The target is the ferric uptake regulation protein from Clostridium.

Target sequence: MSKELEFYKHIFNSNNIRLTTRRIIILKIFLNHKDNHLTVNEIYCLAKETYPSISLATVYRTIKTLLKLDLLDHLSLEDGGNRYKLFVNKNINLKAYNKHHSHLICLNCKKIIDCHYNFIDTIKTEINKNCLFKITGFEMKFYGYCEKCYIKKVK

Starting minibinder sequence: SLKEEIISRLEELAELLKNANEEQKAIILKVMKFLFEIMKKNEFNDEEIFEIVLKFGDVAMSYRKSKDPELRQQARDLMGVLPQVLQ

The predicted pose of the binder on its target:
Amino acid sequence: MSKELEFYKHIFNSNNIRLTTRRIIILKIFLNHKDNHLTVNEIYCLAKETYPSISLATVYRTIKTLLKLDLLDHLSLEDGGNRYKLFVNKNINLKAYNKHHSHLICLNCKKIIDCHYNFIDTIKTEINKNCLFKITGFEMKFYGYCEKCYIKKVK
Amino acid sequence: SLKEEIISRLEELAELLKNANEEQKAIILKVMKFLFEIMKKNEFNDEEIFEIVLKFGDVAMSYRKSKDPELRQQARDLMGVLPQVLQ
Repeated sequence: MSKELEFYKHIFNSNNIRLTTRRIIILKIFLNHKDNHLTVNEIYCLAKETYPSISLATVYRTIKTLLKLDLLDHLSLEDGGNRYKLFVNKNINLKAYNKHHSHLICLNCKKIIDCHYNFIDTIKTEINKNCLFKITGFEMKFYGYCEKCYIKKVK
Repeated sequence: SLKEEIISRLEELAELLKNANEEQKAIILKVMKFLFEIMKKNEFNDEEIFEIVLKFGDVAMSYRKSKDPELRQQARDLMGVLPQVLQ
């Protein structure tokens, strides 16, 4: 935690971005919830526990700064909700080093599962062949039901 | 030692960036990411590694607005592994 916080503080300083107490609190929230995509309101509620006078506008502006620095993974759900977490690489073995991430979103319980797939190279090859387009990045979202929720729904 | 070899390789790669074209820069950043994944796996996280991680955070951030989408993506991916070394 402490060395990770110092890393992000270093990045802010190197990019001439002022580190206020409120911005540090919000950054700590992201560091404490690395596995969860959080909404602006969730971040706001957590930040108020530490700094009761924090405004929603401050939370929003901090998120925009982190987005400008490309430090957040942003997920927009079908219900219009925007969610954020710190962008980190998942633990992958060396053989899977170049795989891309996808999100599986359960429509019932709203669980978000990060997954990796080998078929991406096939998709890239077909698009390059058919469209003469070099893919340098992508994001995939799949909507459905997790195993527990699917069993409930089929019943 | 493996730690010293990785640091030496990272420094060589940083030097190669100075004269690299955009495609070469993207490949170099990808190799840097791989080397930091090895550091993470071996739990190399002492003070020397901390300073290396900070230095290469600055390197990665310098390409975040590159006009080359592949280089931007590789810079982002490198930024994604660096704090994990410090966990």

All structures and binding outcomes here are predictions, with no experimental measurements behind them.

## Variant 1

F50→L + E70→S + M79→F + P83→D is predicted to be strongly deleterious relative to the starting design, which is the first parent. In the parent, F50 rests against target K3 and E6, M79 against target F7 and I11, and P83 against target F7 and Y8. The variant cannot be placed reliably on the target. Burying aspartate's charge beside aromatic rings is a plausible cost, as is crowding by the larger F79.

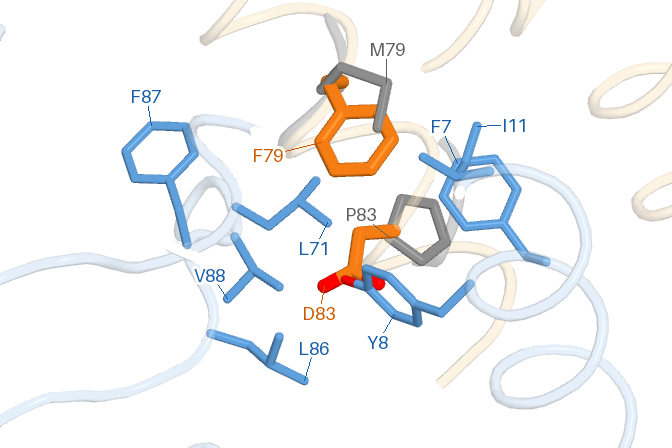
Binder P83→D + M79→F overlaid on the parent's pose near target F7, Y8 and I11, with old side chains gray, new ones orange and target residues blue. The close-ups each come from a single predicted structure, whose polar contacts are dashed; the text counts only contacts that most of the models share.

## Variant 2

With D46→E + L54→I + D58→L + R64→T, predicted affinity decreases. Binder L58 gains nonpolar contact with target F7 and I11 but gives up aspartate's hydrogen bonds to target H10 and S14. Position 54 loses target F7, and position 64 bonds to target D70 instead of N15. The added packing may not repay the lost interactions.

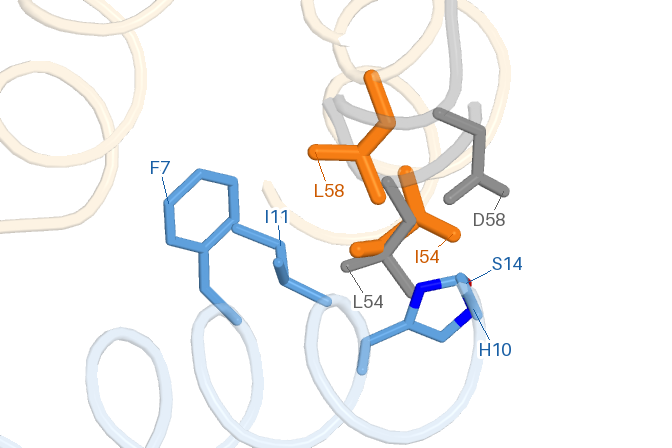
Binder D58→L + L54→I beside target F7, H10, I11 and S14.

## Variant 3

E23→K + K33→V + K65→R + Q84→L is computed to be highly unfavorable. The parent's K33 lies against target Y97, while its Q84 touches target V88 and hydrogen-bonds to the backbone of target N89. Without a trustworthy model of the new complex, the damage cannot be traced to any one substitution.

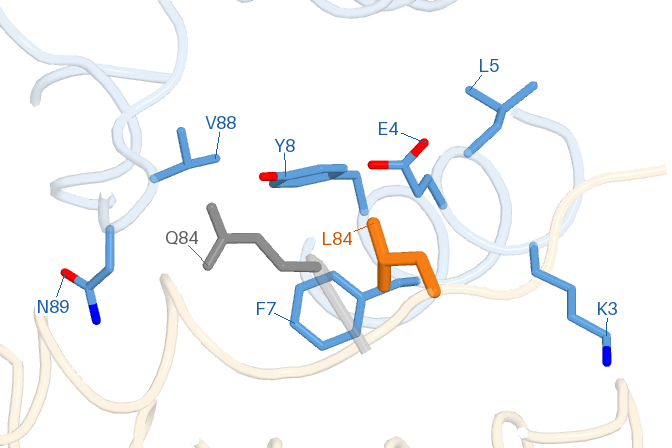
Binder Q84→L overlaid on the parent's pose near target V88 and N89.

## Variant 4

L54→S + R64→Q is far inferior by the score. In the parent, L54 covers target F7 and H10, and R64 hydrogen-bonds to target N15 while leaning on target L69. No dependable binding mode emerges. Serine probably leaves the rings poorly covered, and the shorter glutamine may lack arginine's reach.

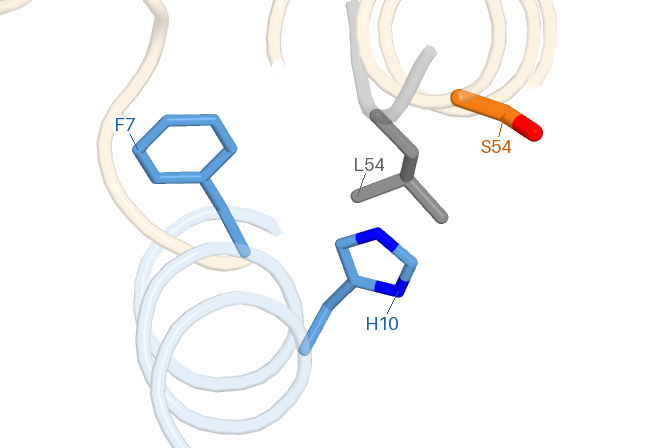
Binder L54→S overlaid on the parent's pose beside target F7 and H10.

## Variant 5

E37→S + E47→D + Q84→L is predicted to be beneficial, and this variant becomes the parent. Binder S37 meets target I92, and binder D47 forms a salt bridge with target K3. Binder L84 exchanges glutamine's hydrogen bond for packing along target V88, N89 and K90. Any of these could contribute. Q84→L also appears in variant 3, a reminder that one poor combination does not condemn each of its members.

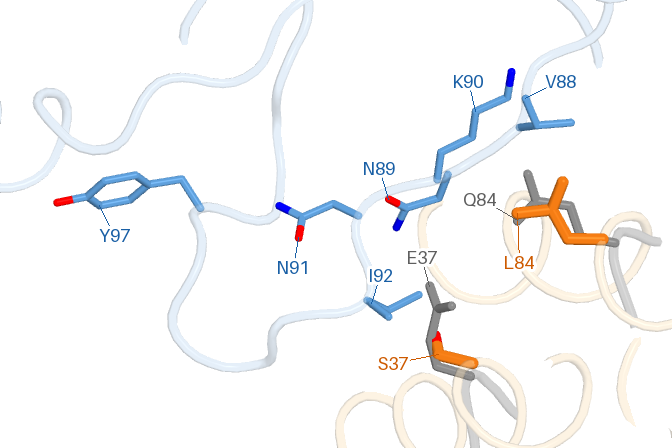
Binder Q84→L + E37→S with target V88, N89, K90 and I92.

## Variant 6

For F34→Y + R76→P + D77→H + L84→G, predicted affinity decreases sharply. The parent's R76 lies on target F87 and bonds to the backbone of target D70, and its L84 covers target V88 to K90. The variant's placement is uncertain. Proline and glycine remove these side chains and both tend to destabilize helices, so the binder's fourth helix may itself suffer.

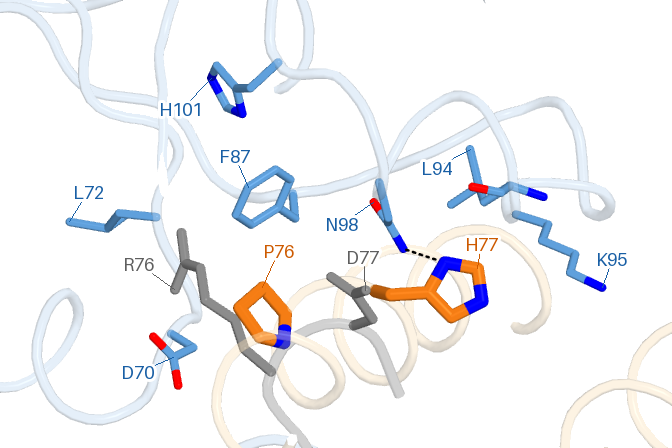
Binder D77→H + R76→P near target D70, L72, F87 and N98.

## Variant 7

F34→L + D46→H + Q74→F + L84→Q is computed to be very unfavorable. In the parent, D46 and Q74 only graze the target, whereas F34 contacts target L94 and L84 sits on the loop around target V88. Disturbing those two hydrophobic contacts is a reasonable suspect, though there is no reliable complex to check.

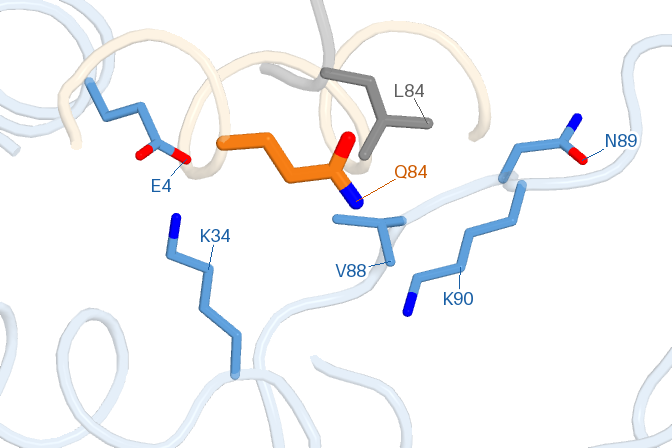
Binder L84→Q overlaid on the parent's pose near target V88, N89 and K90.

## Variant 8

I27→V + K41→Q is superior by the score, and both substitutions carry forward. Binder position 27 makes no lasting target contact with either side chain, but Q41 settles against target I92, which lysine did not. An uncharged side chain may sit more comfortably beside isoleucine. Elsewhere, the backbone of binder D77 gains a hydrogen bond to target N89, while binder R64 and R76 lose polar links to target D70.

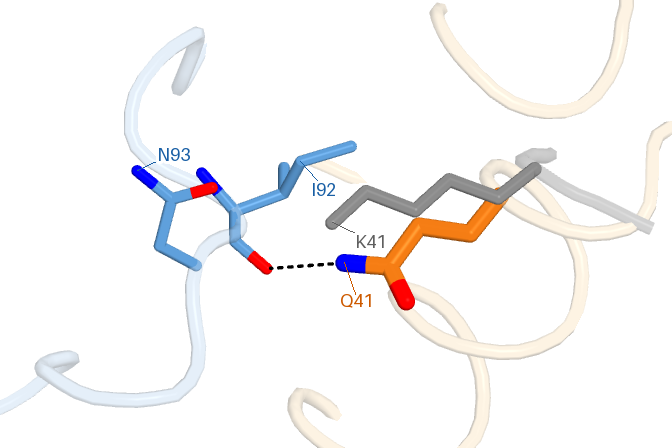
Binder K41→Q beside target I92 and N93.

## Variant 9

K40→V + G57→A + Q73→E is predicted to be neutral, so the parent stays. Binder V40 reaches target I92, A57 meets target F7, and E73 only brushes target K99. Meanwhile, binder P83 shifts from target Y8 to V88. New contacts do not automatically raise predicted affinity.

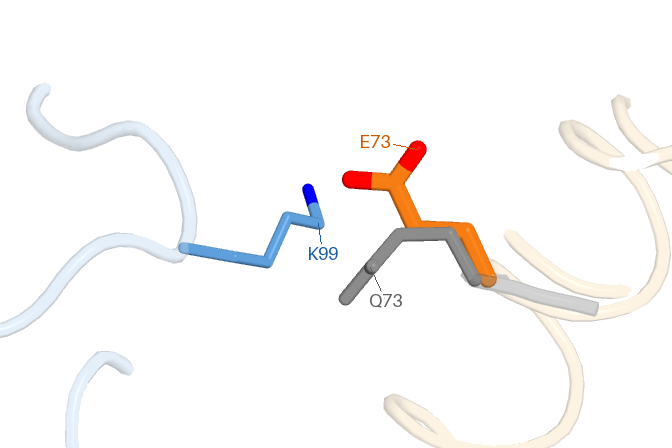
Binder Q73→E near target K99.

## Variant 10

A14→G + K40→V + F44→L leaves predicted affinity about unchanged, and the parent is kept. Binder positions 14 and 44 have no persistent target contact before or after. Binder V40 again touches target I92 without a net gain, suggesting that further coverage of this isoleucine adds little.

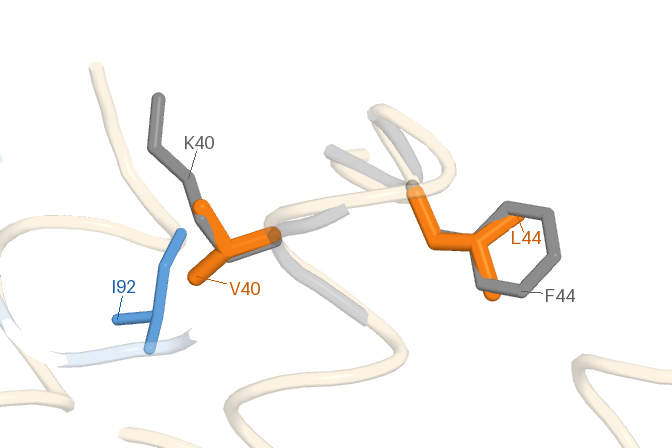
Binder K40→V + F44→L with target I92.

## Variant 11

F56→G + Q73→E + D77→N is predicted to be severely deleterious. Binder position 77 trades its backbone hydrogen bond to target N89 for contact with target Y97, and binder S37 loses target I92. Binder F56 has no stable target contact, but replacing a large helical residue with glycine could weaken the fold that supports the interface. Losing aspartate's charge is another possible cause.

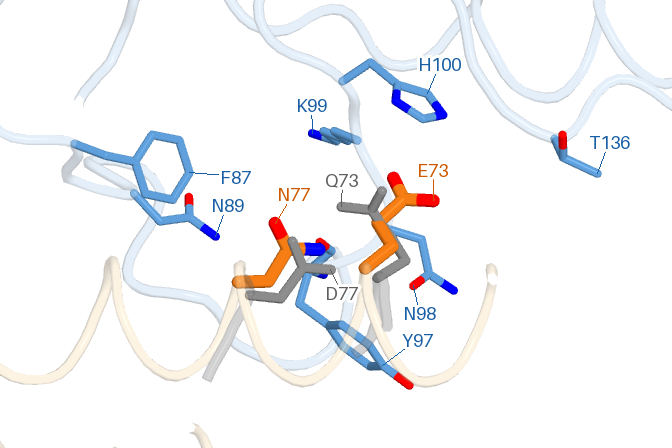
Binder D77→N + Q73→E near target N89, Y97, N98 and H100.

## Variant 12

Under M61→A + D77→Y, predicted affinity decreases steeply. The parent's M61 spans target I11 and L69, a distance alanine is probably too short to bridge. Tyrosine may also be too bulky where binder D77 approaches target N89. Both ideas are tentative, since the variant has no convincing bound arrangement.

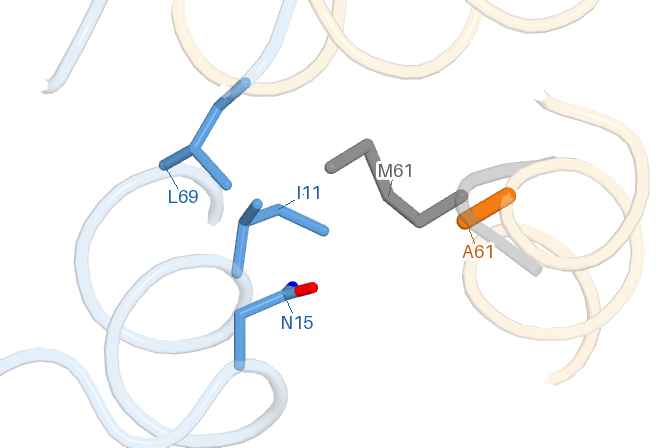
Binder M61→A overlaid on the parent's pose near target I11, N15 and L69.

## Variant 13

F34→Y + M61→Q + D77→N + L84→Q is greatly inferior by the score. The parent's hydrophobic side chains facing target L94 (position 34), I11 and L69 (position 61), and V88 and K90 (position 84) all become more polar, and position 77 loses its charge. The complex is too uncertain to show which change matters.

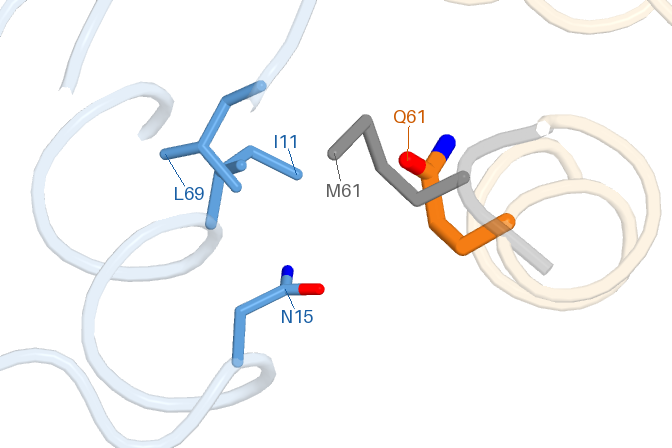
Binder M61→Q overlaid on the parent's pose near target I11, N15 and L69.

## Variant 14

D58→H + L84→D is computed to be strongly unfavorable. No credible pose results, but the parent's contacts suggest two reasons. Histidine may be unable to reproduce the hydrogen bonds from binder D58 to target H10 and S14, and aspartate at 84 puts a charge where leucine covers target V88.

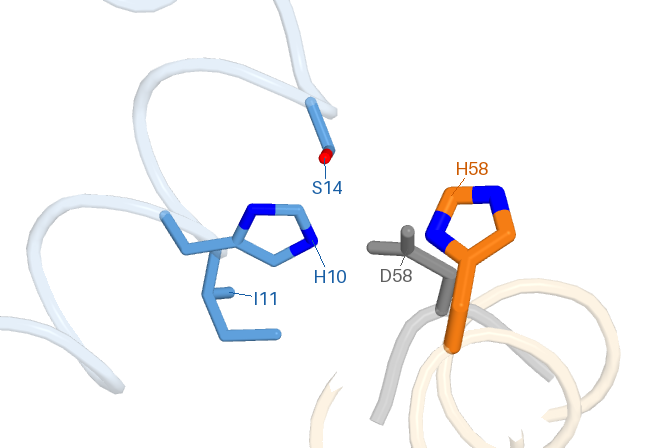
Binder D58→H overlaid on the parent's pose beside target H10, I11 and S14.

## Variant 15

With S8→K + G57→A + M61→Q + Q73→E, predicted affinity increases, giving a new parent. Binder Q61 keeps methionine's contact with target I11, and its amide adds hydrogen bonds to target N15 and the backbone of target L69. Binder A57 fits against target F7, E73 lies along target K99, and K8 has no regular target partner.

Because G57→A + Q73→E is part of neutral variant 9, Q61 is an attractive explanation, although it is not isolated. Its presence here also suggests that variant 13 suffers from its other substitutions or their combination.

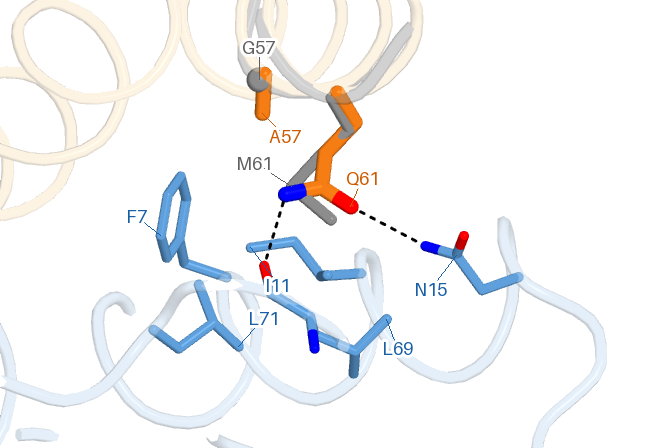
Binder M61→Q + G57→A with target F7, I11, N15 and L69.

## Variant 16

Q61→M + D77→N is predicted to be highly deleterious. Methionine retains target I11 but cannot make glutamine's hydrogen bonds. Binder D77, which in this parent bonds to target N98, becomes an asparagine that merely skims target N89. Binder R64 also loses target N15 and D70, and binder N45 its backbone bond to target K3. Either substitution, or both, could be responsible.

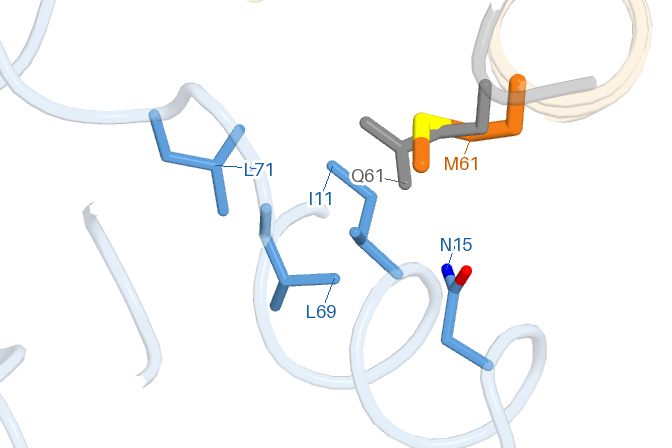
Binder Q61→M near target I11, N15 and L69.

## What the predictions favor

The best design is variant 15, far superior to the start by the score. It carries S8→K + I27→V + E37→S + K41→Q + E47→D + G57→A + M61→Q + Q73→E + Q84→L.

Final sequence: SLKEEIIKRLEELAELLKNANEEQKAVILKVMKFLFSIMKQNEFNDDEIFEIVLKFADVAQSYRKSKDPELREQARDLMGVLPLVLQ

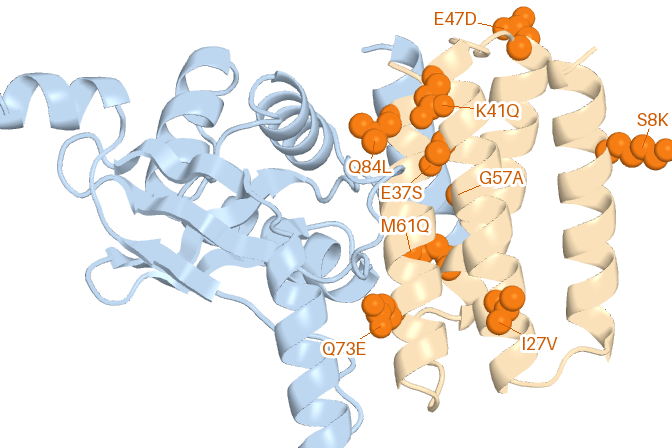
The final complex, with the target pale blue, the binder pale orange and side chains that differ from the start as orange spheres.

The predictions favor a nonpolar face on the binder's third and fourth helices. V53, L54, A57, M79, L82, P83 and L86 surround target F7, with binder F50 alongside on target K3 and E6. The target loop from V88 to I92 appears to suit leucine at binder position 84 and uncharged residues at 37 and 41.

Around this core, they favor well-placed polar groups: aspartate at 47 for target K3, aspartate at 58 for target H10 and S14, glutamine at 61 for target N15 and the L69 backbone, and aspartate at 77 for target N98. Binder R64 and R76 reach target N15 and D70, respectively.

They disfavor combinations that put polar or charged residues at binder positions 54, 83 or 84, replace D58 or D77, or introduce glycine or proline into the third or fourth helix. Since every variant changes several residues at once, these preferences for individual positions remain inferences.